The target is a bacterial carrier domain-containing protein.

Target sequence: MNDFERPIIEYISIMAAETGAAPVVRDTPLLEIGLLDSISLVKLVHFLEERFKISIPDTEIRAELFESPAKLASYVSRRAAQPA

Starting nanobody, numbered sequentially along the chain: QVQLVESGGGSVQAGGSLRLSCAASGRYFSLYNMAWFRQAPGKERENVAVIRALIGDTYYAESVKGRFTISRDNAKNTVYLQMNSLKPEDTAVYYCAATLNPRGNLGSPPGYDYWGQGTQVTVSS

Here is the predicted structure of the unmutated complex.
């Protein structure tokens, strides 16, 4: 589990627990199971930007991004590797 | 915390077309569910069309199906309503609405947190 996946999985699992849902794993289909609503997604984007010191343009906030924690971590890893 | 400004309203003869635009300001536009509502004189505000965040599936009032198309351009923070084959019955003030809350009734005014000022559409026979 890489340096990006672990914090993302932990954060999403905390949000899931607030609604009584089970912890997520790297391939959990986040949008399909109804785990995240739009308010939770805003919080998740804010968490990613703050935790990993990245800026996510609104044009890149797409459904593909939130397919799974692994997909999200891959995106964040690519953004974090880019100089400002 | 989004501000909405409608434009594109006006007068047109029956059978004509208009395109309404709703410019949104603020962050996270792609996460908002967006809708168009309309209110004719003496009537209650009614849903015309909905486009949901992310997946982008759409819903239309029966009275406008096949004639109206809702769309969004997340790069421009804008929602559109293409109105074709307009009828005098389409005369109303048209409102753009937005919400982050997917659990509300998106076909009803209380389901939306943010509203524009409205734009008048008048269809003459």
């Amino acid at each position: 589990m890489n340096d990006f996946e672990r914090p993302i999985i932990e954060y999403i699992s905390i949000m899931a627990a607030e609604t009584g849902a089970a912890p997520v794993v790297r391939d959990t289909p986040l949008l399909e199971i109804g785990l995240l609503d739009s308010i939770s997604l805003v919080k998740l984007v804010h968490f990613l930007e703050e935790r990993f010191k990245i800026s996510i343009p609104d044009t890149e906030i797409r459904a593909e991004l939130f397919e799974s924690p692994a997909k999200l971590a891959s995106y964040v890893s690519r953004r974090a590797a880019q100089p400002a | 915390q989004v501000q909405l400004v409608e434009s594109g309203g006006g007068s047109v003869q029956a059978g004509g077309s208009l395109r309404l635009s709703c410019a949104a300001s603020g962050r996270y536009f792609s996460l908002y569910n967006m809708a168009w509502f309309r209110q004719a004189p003496g009537k209650e505000r009614e849903n015309v069309a909905v486009i949901r965040a992310l997946i982008g599936d759409t819903y239309y009032a029966e009275s406008v199906k096949g004639r109206f198309t809702i769309s969004r351009d997340n790069a421009k923070n804008t929602v559109y309503l293409q109105m074709n084959s307009l009828k005098p019955e389409d005369t109303a003030v048209y409102y753009c609405a937005a919400t982050l809350n997917p659990r509300g009734n998106l076909g009803s005014p209380p389901g939306y947190d943010y509203w524009g000022q409205g734009t008048q559409v008048t269809v003459s026979s």

All structures and binding outcomes described here come from computational prediction, and none has been measured experimentally.

## Step 1: L31M

In the binder's CDR1, L31 packs against the target's L41, V42 and I61, and its backbone hydrogen-bonds to S38. Replacing it with methionine is predicted to impair binding. The model cannot place the variant confidently. Methionine is also hydrophobic, so the site may depend on leucine's compact, branched shape.

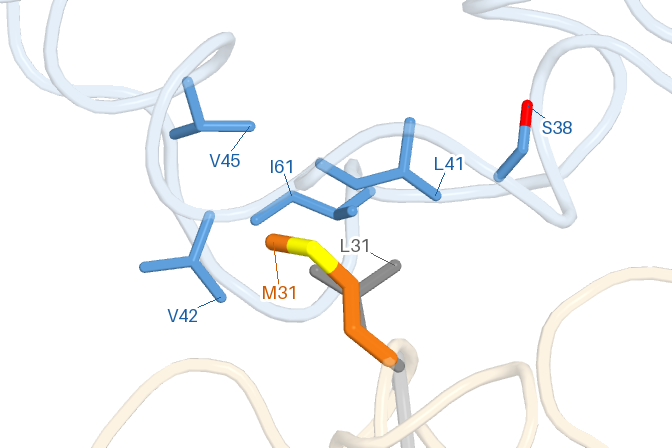
L31M near target S38, L41, V42 and I61, with the old side chain gray, the new one orange and target residues blue. Each close-up shows one of several predicted models, with close polar atoms joined by dashes; a bond that most other predictions lack is treated as absent in the text.

## Step 2: L31E

Glutamate now replaces the same leucine, beside the target's L41, V42 and I61. Predicted affinity decreases, and no reliable pose emerges. Burying a carboxylate among nonpolar side chains probably costs hydration with little in return.

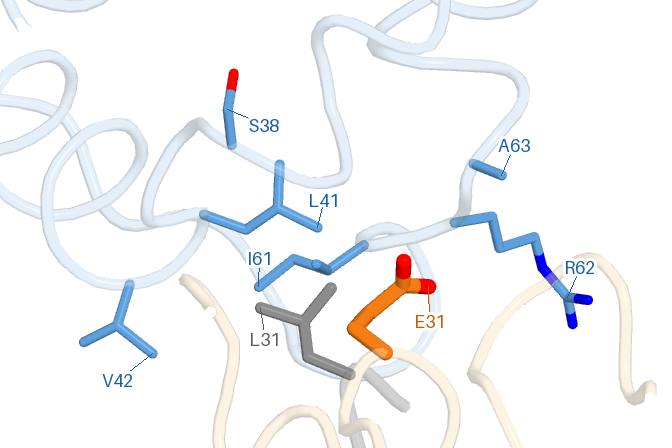
L31E beside target S38, L41, V42 and I61.

## Step 3: R27G

The binder's R27, also in CDR1, forms salt bridges with the target's E49 and D58 and a hydrogen bond to the I56 backbone. Changing it to glycine is predicted to be deleterious. The binding mode becomes uncertain, plausibly because glycine has no side chain to engage these partners.

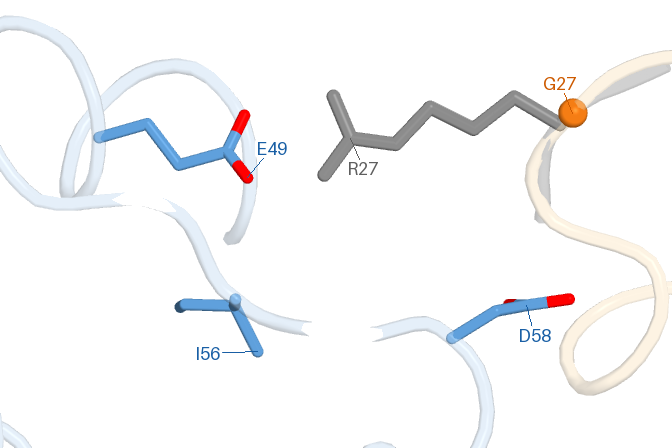
R27G with target E49, I56 and D58.

## Step 4: L100F

In CDR3, L100 rests against the target's helical S38 and V42. With phenylalanine in its place, predicted affinity falls. No dependable complex is obtained; a rigid ring may fit this surface less readily than leucine does.

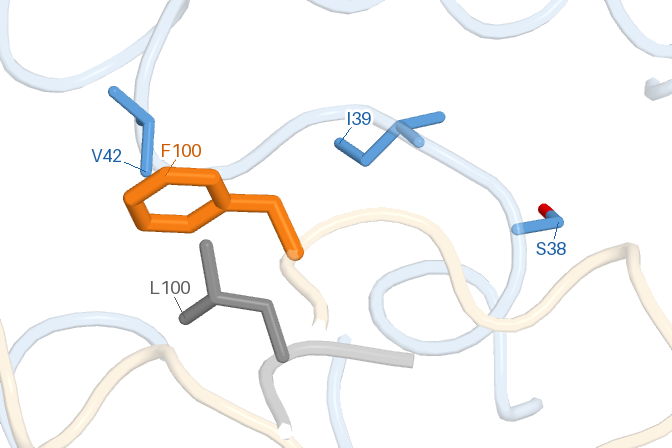
L100F near target S38, I39 and V42.

## Step 5: Y28H

The binder's Y28, in CDR1, lies on the target's V42 and V45 and hydrogen-bonds through its backbone to D58. Histidine here is predicted to impair binding. The pose is unresolved, and the smaller, more polar ring is probably a poorer partner for the valines.

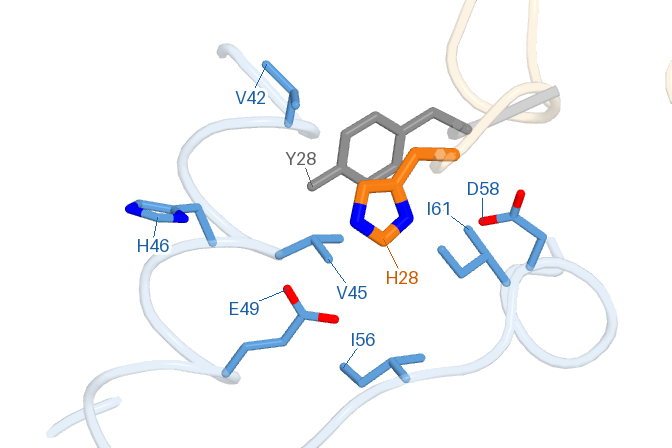
Y28H with target V42, V45, H46 and D58.

## Step 6: R27L and S30E

These CDR1 changes replace R27, which pairs with the target's E49 and D58, and S30, which hydrogen-bonds to the target's I61 backbone. Together they are predicted to be deleterious, leaving no confident placement. Removing a positive charge and adding a negative one likely suits this acidic region poorly, though their effects cannot be separated.

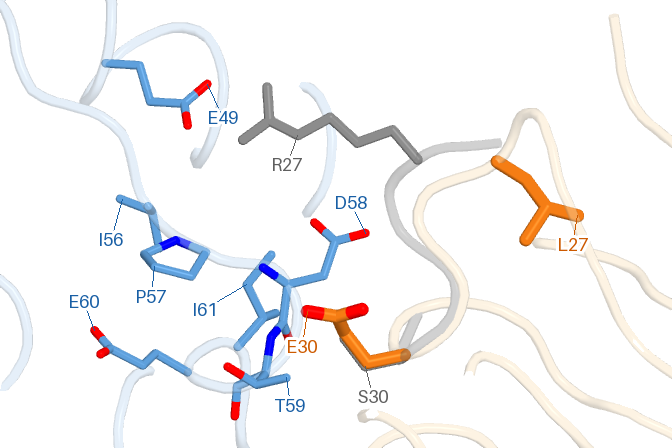
R27L and S30E, overlaid on the incumbent's pose, near target E49, D58, E60 and I61.

## Step 7: Y28D and T99L

Aspartate replaces the tyrosine covering the target's V42 and V45, while leucine replaces CDR3's T99, which has no consistent target contact. Predicted affinity decreases. The model settles on no trustworthy pose. Exchanging a ring for a charge beside the valines is a plausible cause, but T99L may also contribute.

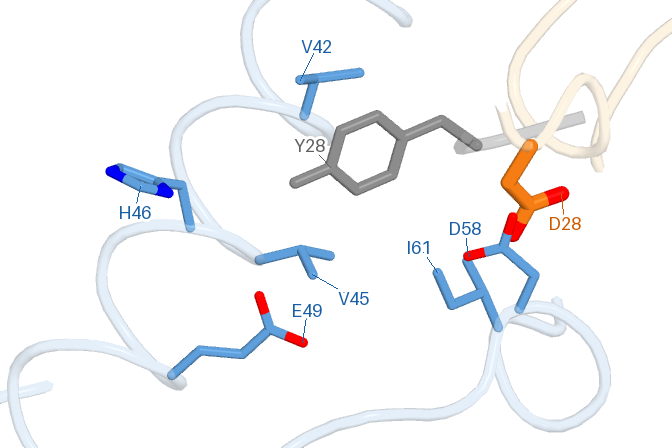
Y28D, superimposed on the incumbent's pose, with target V42, V45 and D58.

## Step 8: P102F

The binder's P102, in CDR3, touches D37 in a target loop. Substituting phenylalanine is predicted to be neutral, so the starting design remains the incumbent. F102 still contacts D37, while the backbone hydrogen bond from binder L31 to target S38 disappears. The extra bulk seems to offer no net advantage.

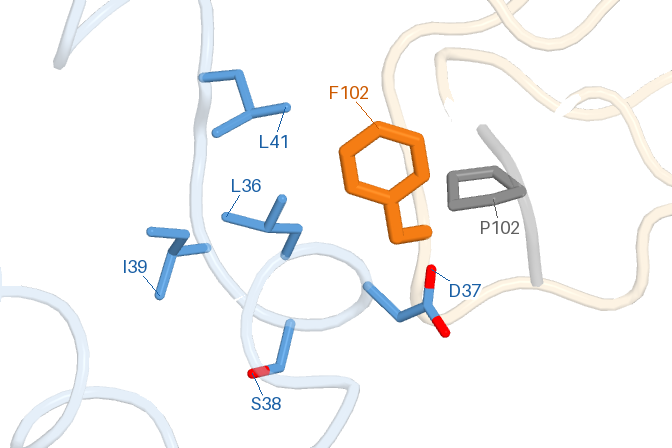
P102F near target L36, D37 and S38.

## Step 9: P102A

The same proline, adjacent to the target's D37, is changed to alanine. Predicted affinity increases, and this variant becomes the incumbent. A102 makes no persistent target contact, so the contacts do not explain the gain. A small residue free of proline's backbone constraint may let CDR3 settle more comfortably.

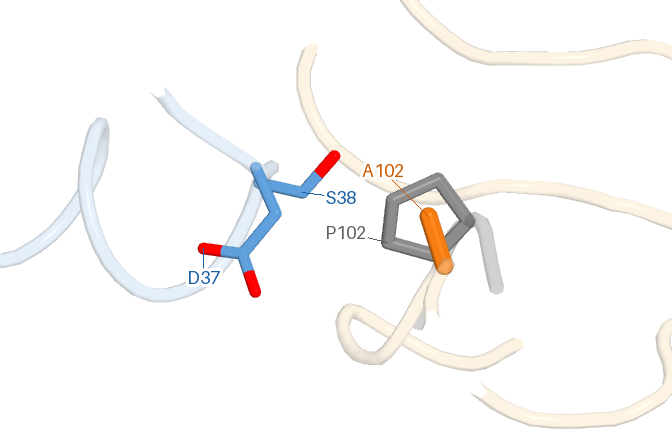
P102A with target D37 and S38.

## Step 10: Y28N

In the new incumbent, Y28 packs against the target's I61 as well as V42 and V45. Asparagine at this position is predicted to impair binding. The variant has no well-defined pose, consistent with a short amide covering these nonpolar residues poorly.

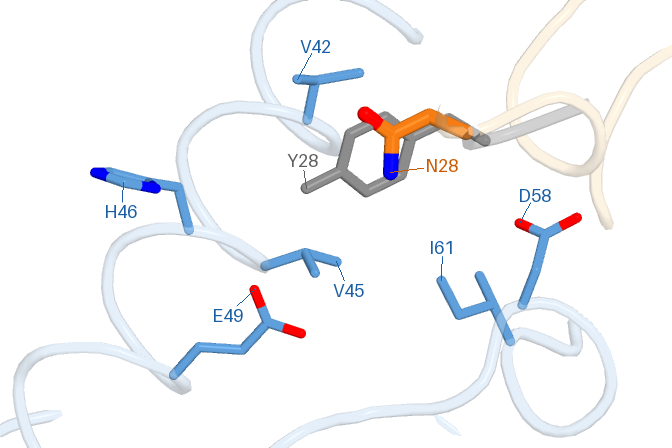
Y28N beside target V42, V45 and I61.

## Step 11: R27I

Isoleucine replaces R27, which bonds with the target's E49, D58 and I56 backbone and now also packs against D58. Predicted affinity drops sharply. The complex cannot be modelled with confidence, suggesting that hydrophobic bulk is no substitute for arginine's charge and reach.

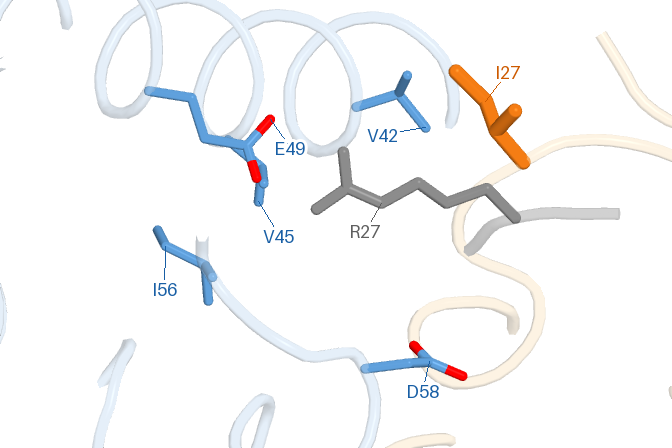
R27I near target V45, E49, I56 and D58.

## Step 12: G26I and L100Y

G26 in CDR1, which only grazes the target's D58, becomes isoleucine, and L100, against the target's S38 and V42, becomes tyrosine. Predicted affinity is essentially unchanged, and neither change is kept.

I26 finds no stable partner, and Y100 retains only V42. Binder Y28 gains packing and a hydrogen bond with E49, and binder L31 reaches V45. However, R27 loses its bonds to I56 and D58, and S30 its bond to I61. These shifts may roughly cancel. A ring at 100 is thus tolerated in this combination, although the contacts do not explain the contrast with L100F.

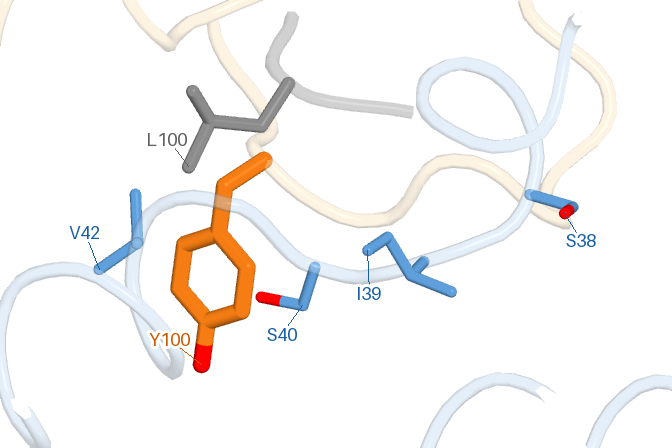
L100Y with target S38, I39 and V42.

## Step 13: R27Y

Tyrosine takes the place of the arginine bridging the target's E49 and D58. The change is predicted to be strongly deleterious, with no credible pose. Tyrosine can donate a hydrogen bond but is uncharged, like every replacement tried here, which points to a need for positive charge.

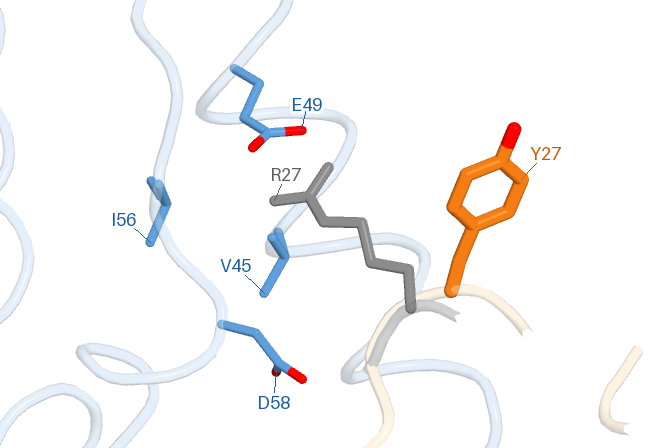
R27Y beside target E49, I56 and D58.

## Step 14: Y28T

Threonine replaces the binder's Y28 over the target's V42, V45 and I61. Predicted affinity declines. The placement is again uncertain; threonine is probably too short to span this patch, despite its methyl group.

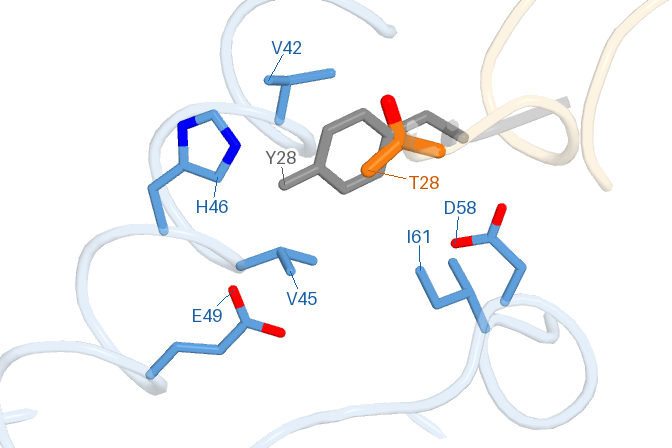
Y28T near target V42, V45 and I61.

## Step 15: Y28F

This change removes only the hydroxyl from the ring lying on the target's V42, V45 and I61. It is predicted to improve binding greatly and is carried forward with P102A.

F28 preserves that packing and the backbone hydrogen bond to D58, and adds contact with the target's H46, while binder L54 loses contact with target F66. Since histidine and the smaller polar residues fare worse than tyrosine, the site appears to prefer a large nonpolar ring. Without a hydroxyl to keep hydrated, that ring may sit more snugly against the helix.

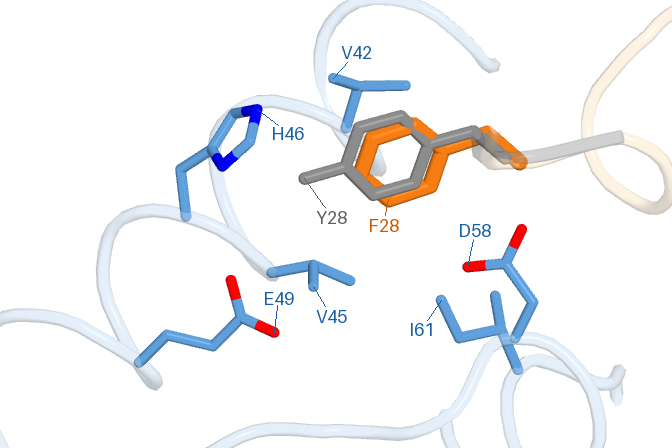
Y28F with target V42, V45, H46 and I61.

## Step 16: I55M and D57G

Two CDR2 residues without lasting target contacts, I55 and D57, become methionine and glycine. The pair is predicted to be beneficial and joins the incumbent. M55 packs against the target's A63, whereas G57 stays out of steady contact. Methionine's reach may help, as may glycine's flexibility or the removal of a negative charge, but neither change is tested alone.

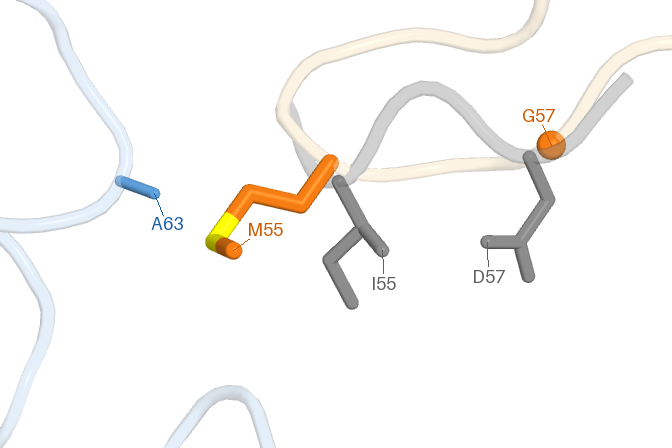
I55M and D57G with target A63.

## Step 17: F28T

The binder's F28, packed against the target's V42, V45, H46 and I61, is changed to threonine. Predicted affinity decreases steeply, and the incumbent stands. No confident pose remains, again suggesting that this surface needs broad nonpolar coverage.

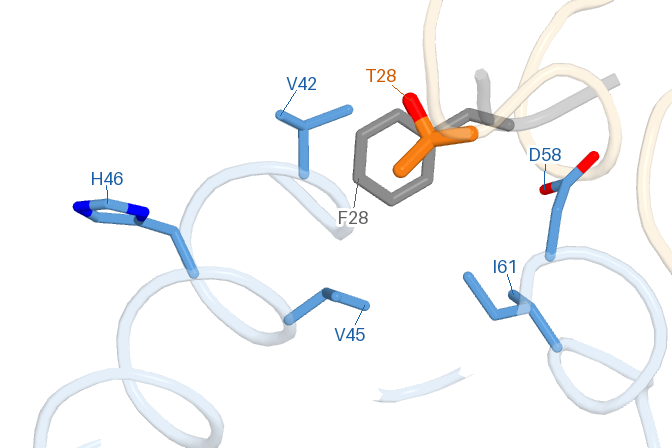
F28T beside target V42, V45, H46 and I61.

## What the predictions favor

The best design carries Y28F, I55M, D57G and P102A. It has a confidently modelled interface and much higher predicted affinity than the starting nanobody.

Final sequence: QVQLVESGGGSVQAGGSLRLSCAASGRFFSLYNMAWFRQAPGKERENVAVIRALMGGTYYAESVKGRFTISRDNAKNTVYLQMNSLKPEDTAVYYCAATLNARGNLGSPPGYDYWGQGTQVTVSS

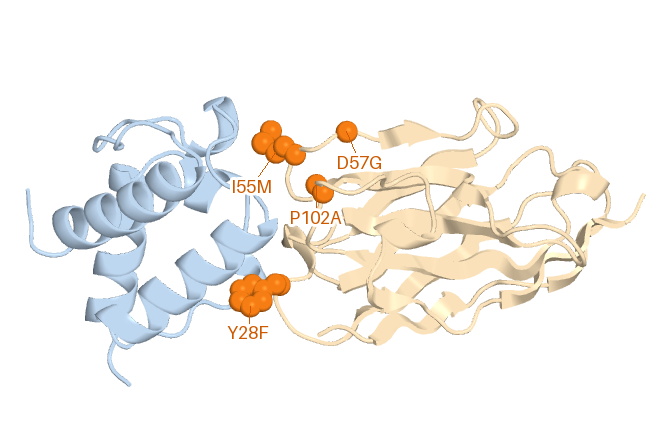
The final complex, with the target pale blue, the binder pale orange and side chains that differ from the start as orange spheres.

CDR1 carries the core of the interface. The predictions favor arginine at binder position 27 for the target's acidic E49 and D58, phenylalanine at 28 for V42, V45, H46 and I61, and leucine at 31 for L41, V42 and I61. Binder S30 adds a hydrogen bond to the I61 backbone, though it is never varied alone.

Around this core, the binder's L54 packs against the target's own L31 and R62, and M55 against A63. In CDR3, L100 covers the target's S38 and V42, N101 touches I39, and R103 forms a salt bridge with D37. Alanine is preferred at 102, although it makes no steady contact.

The predictions argue against removing the positive charge at 27, placing small or polar residues at 28, and using methionine or glutamate at 31 or phenylalanine at 100. Overall, they favor well-fitted nonpolar side chains on the target's hydrophobic helical face, flanked by arginines that meet its acidic residues.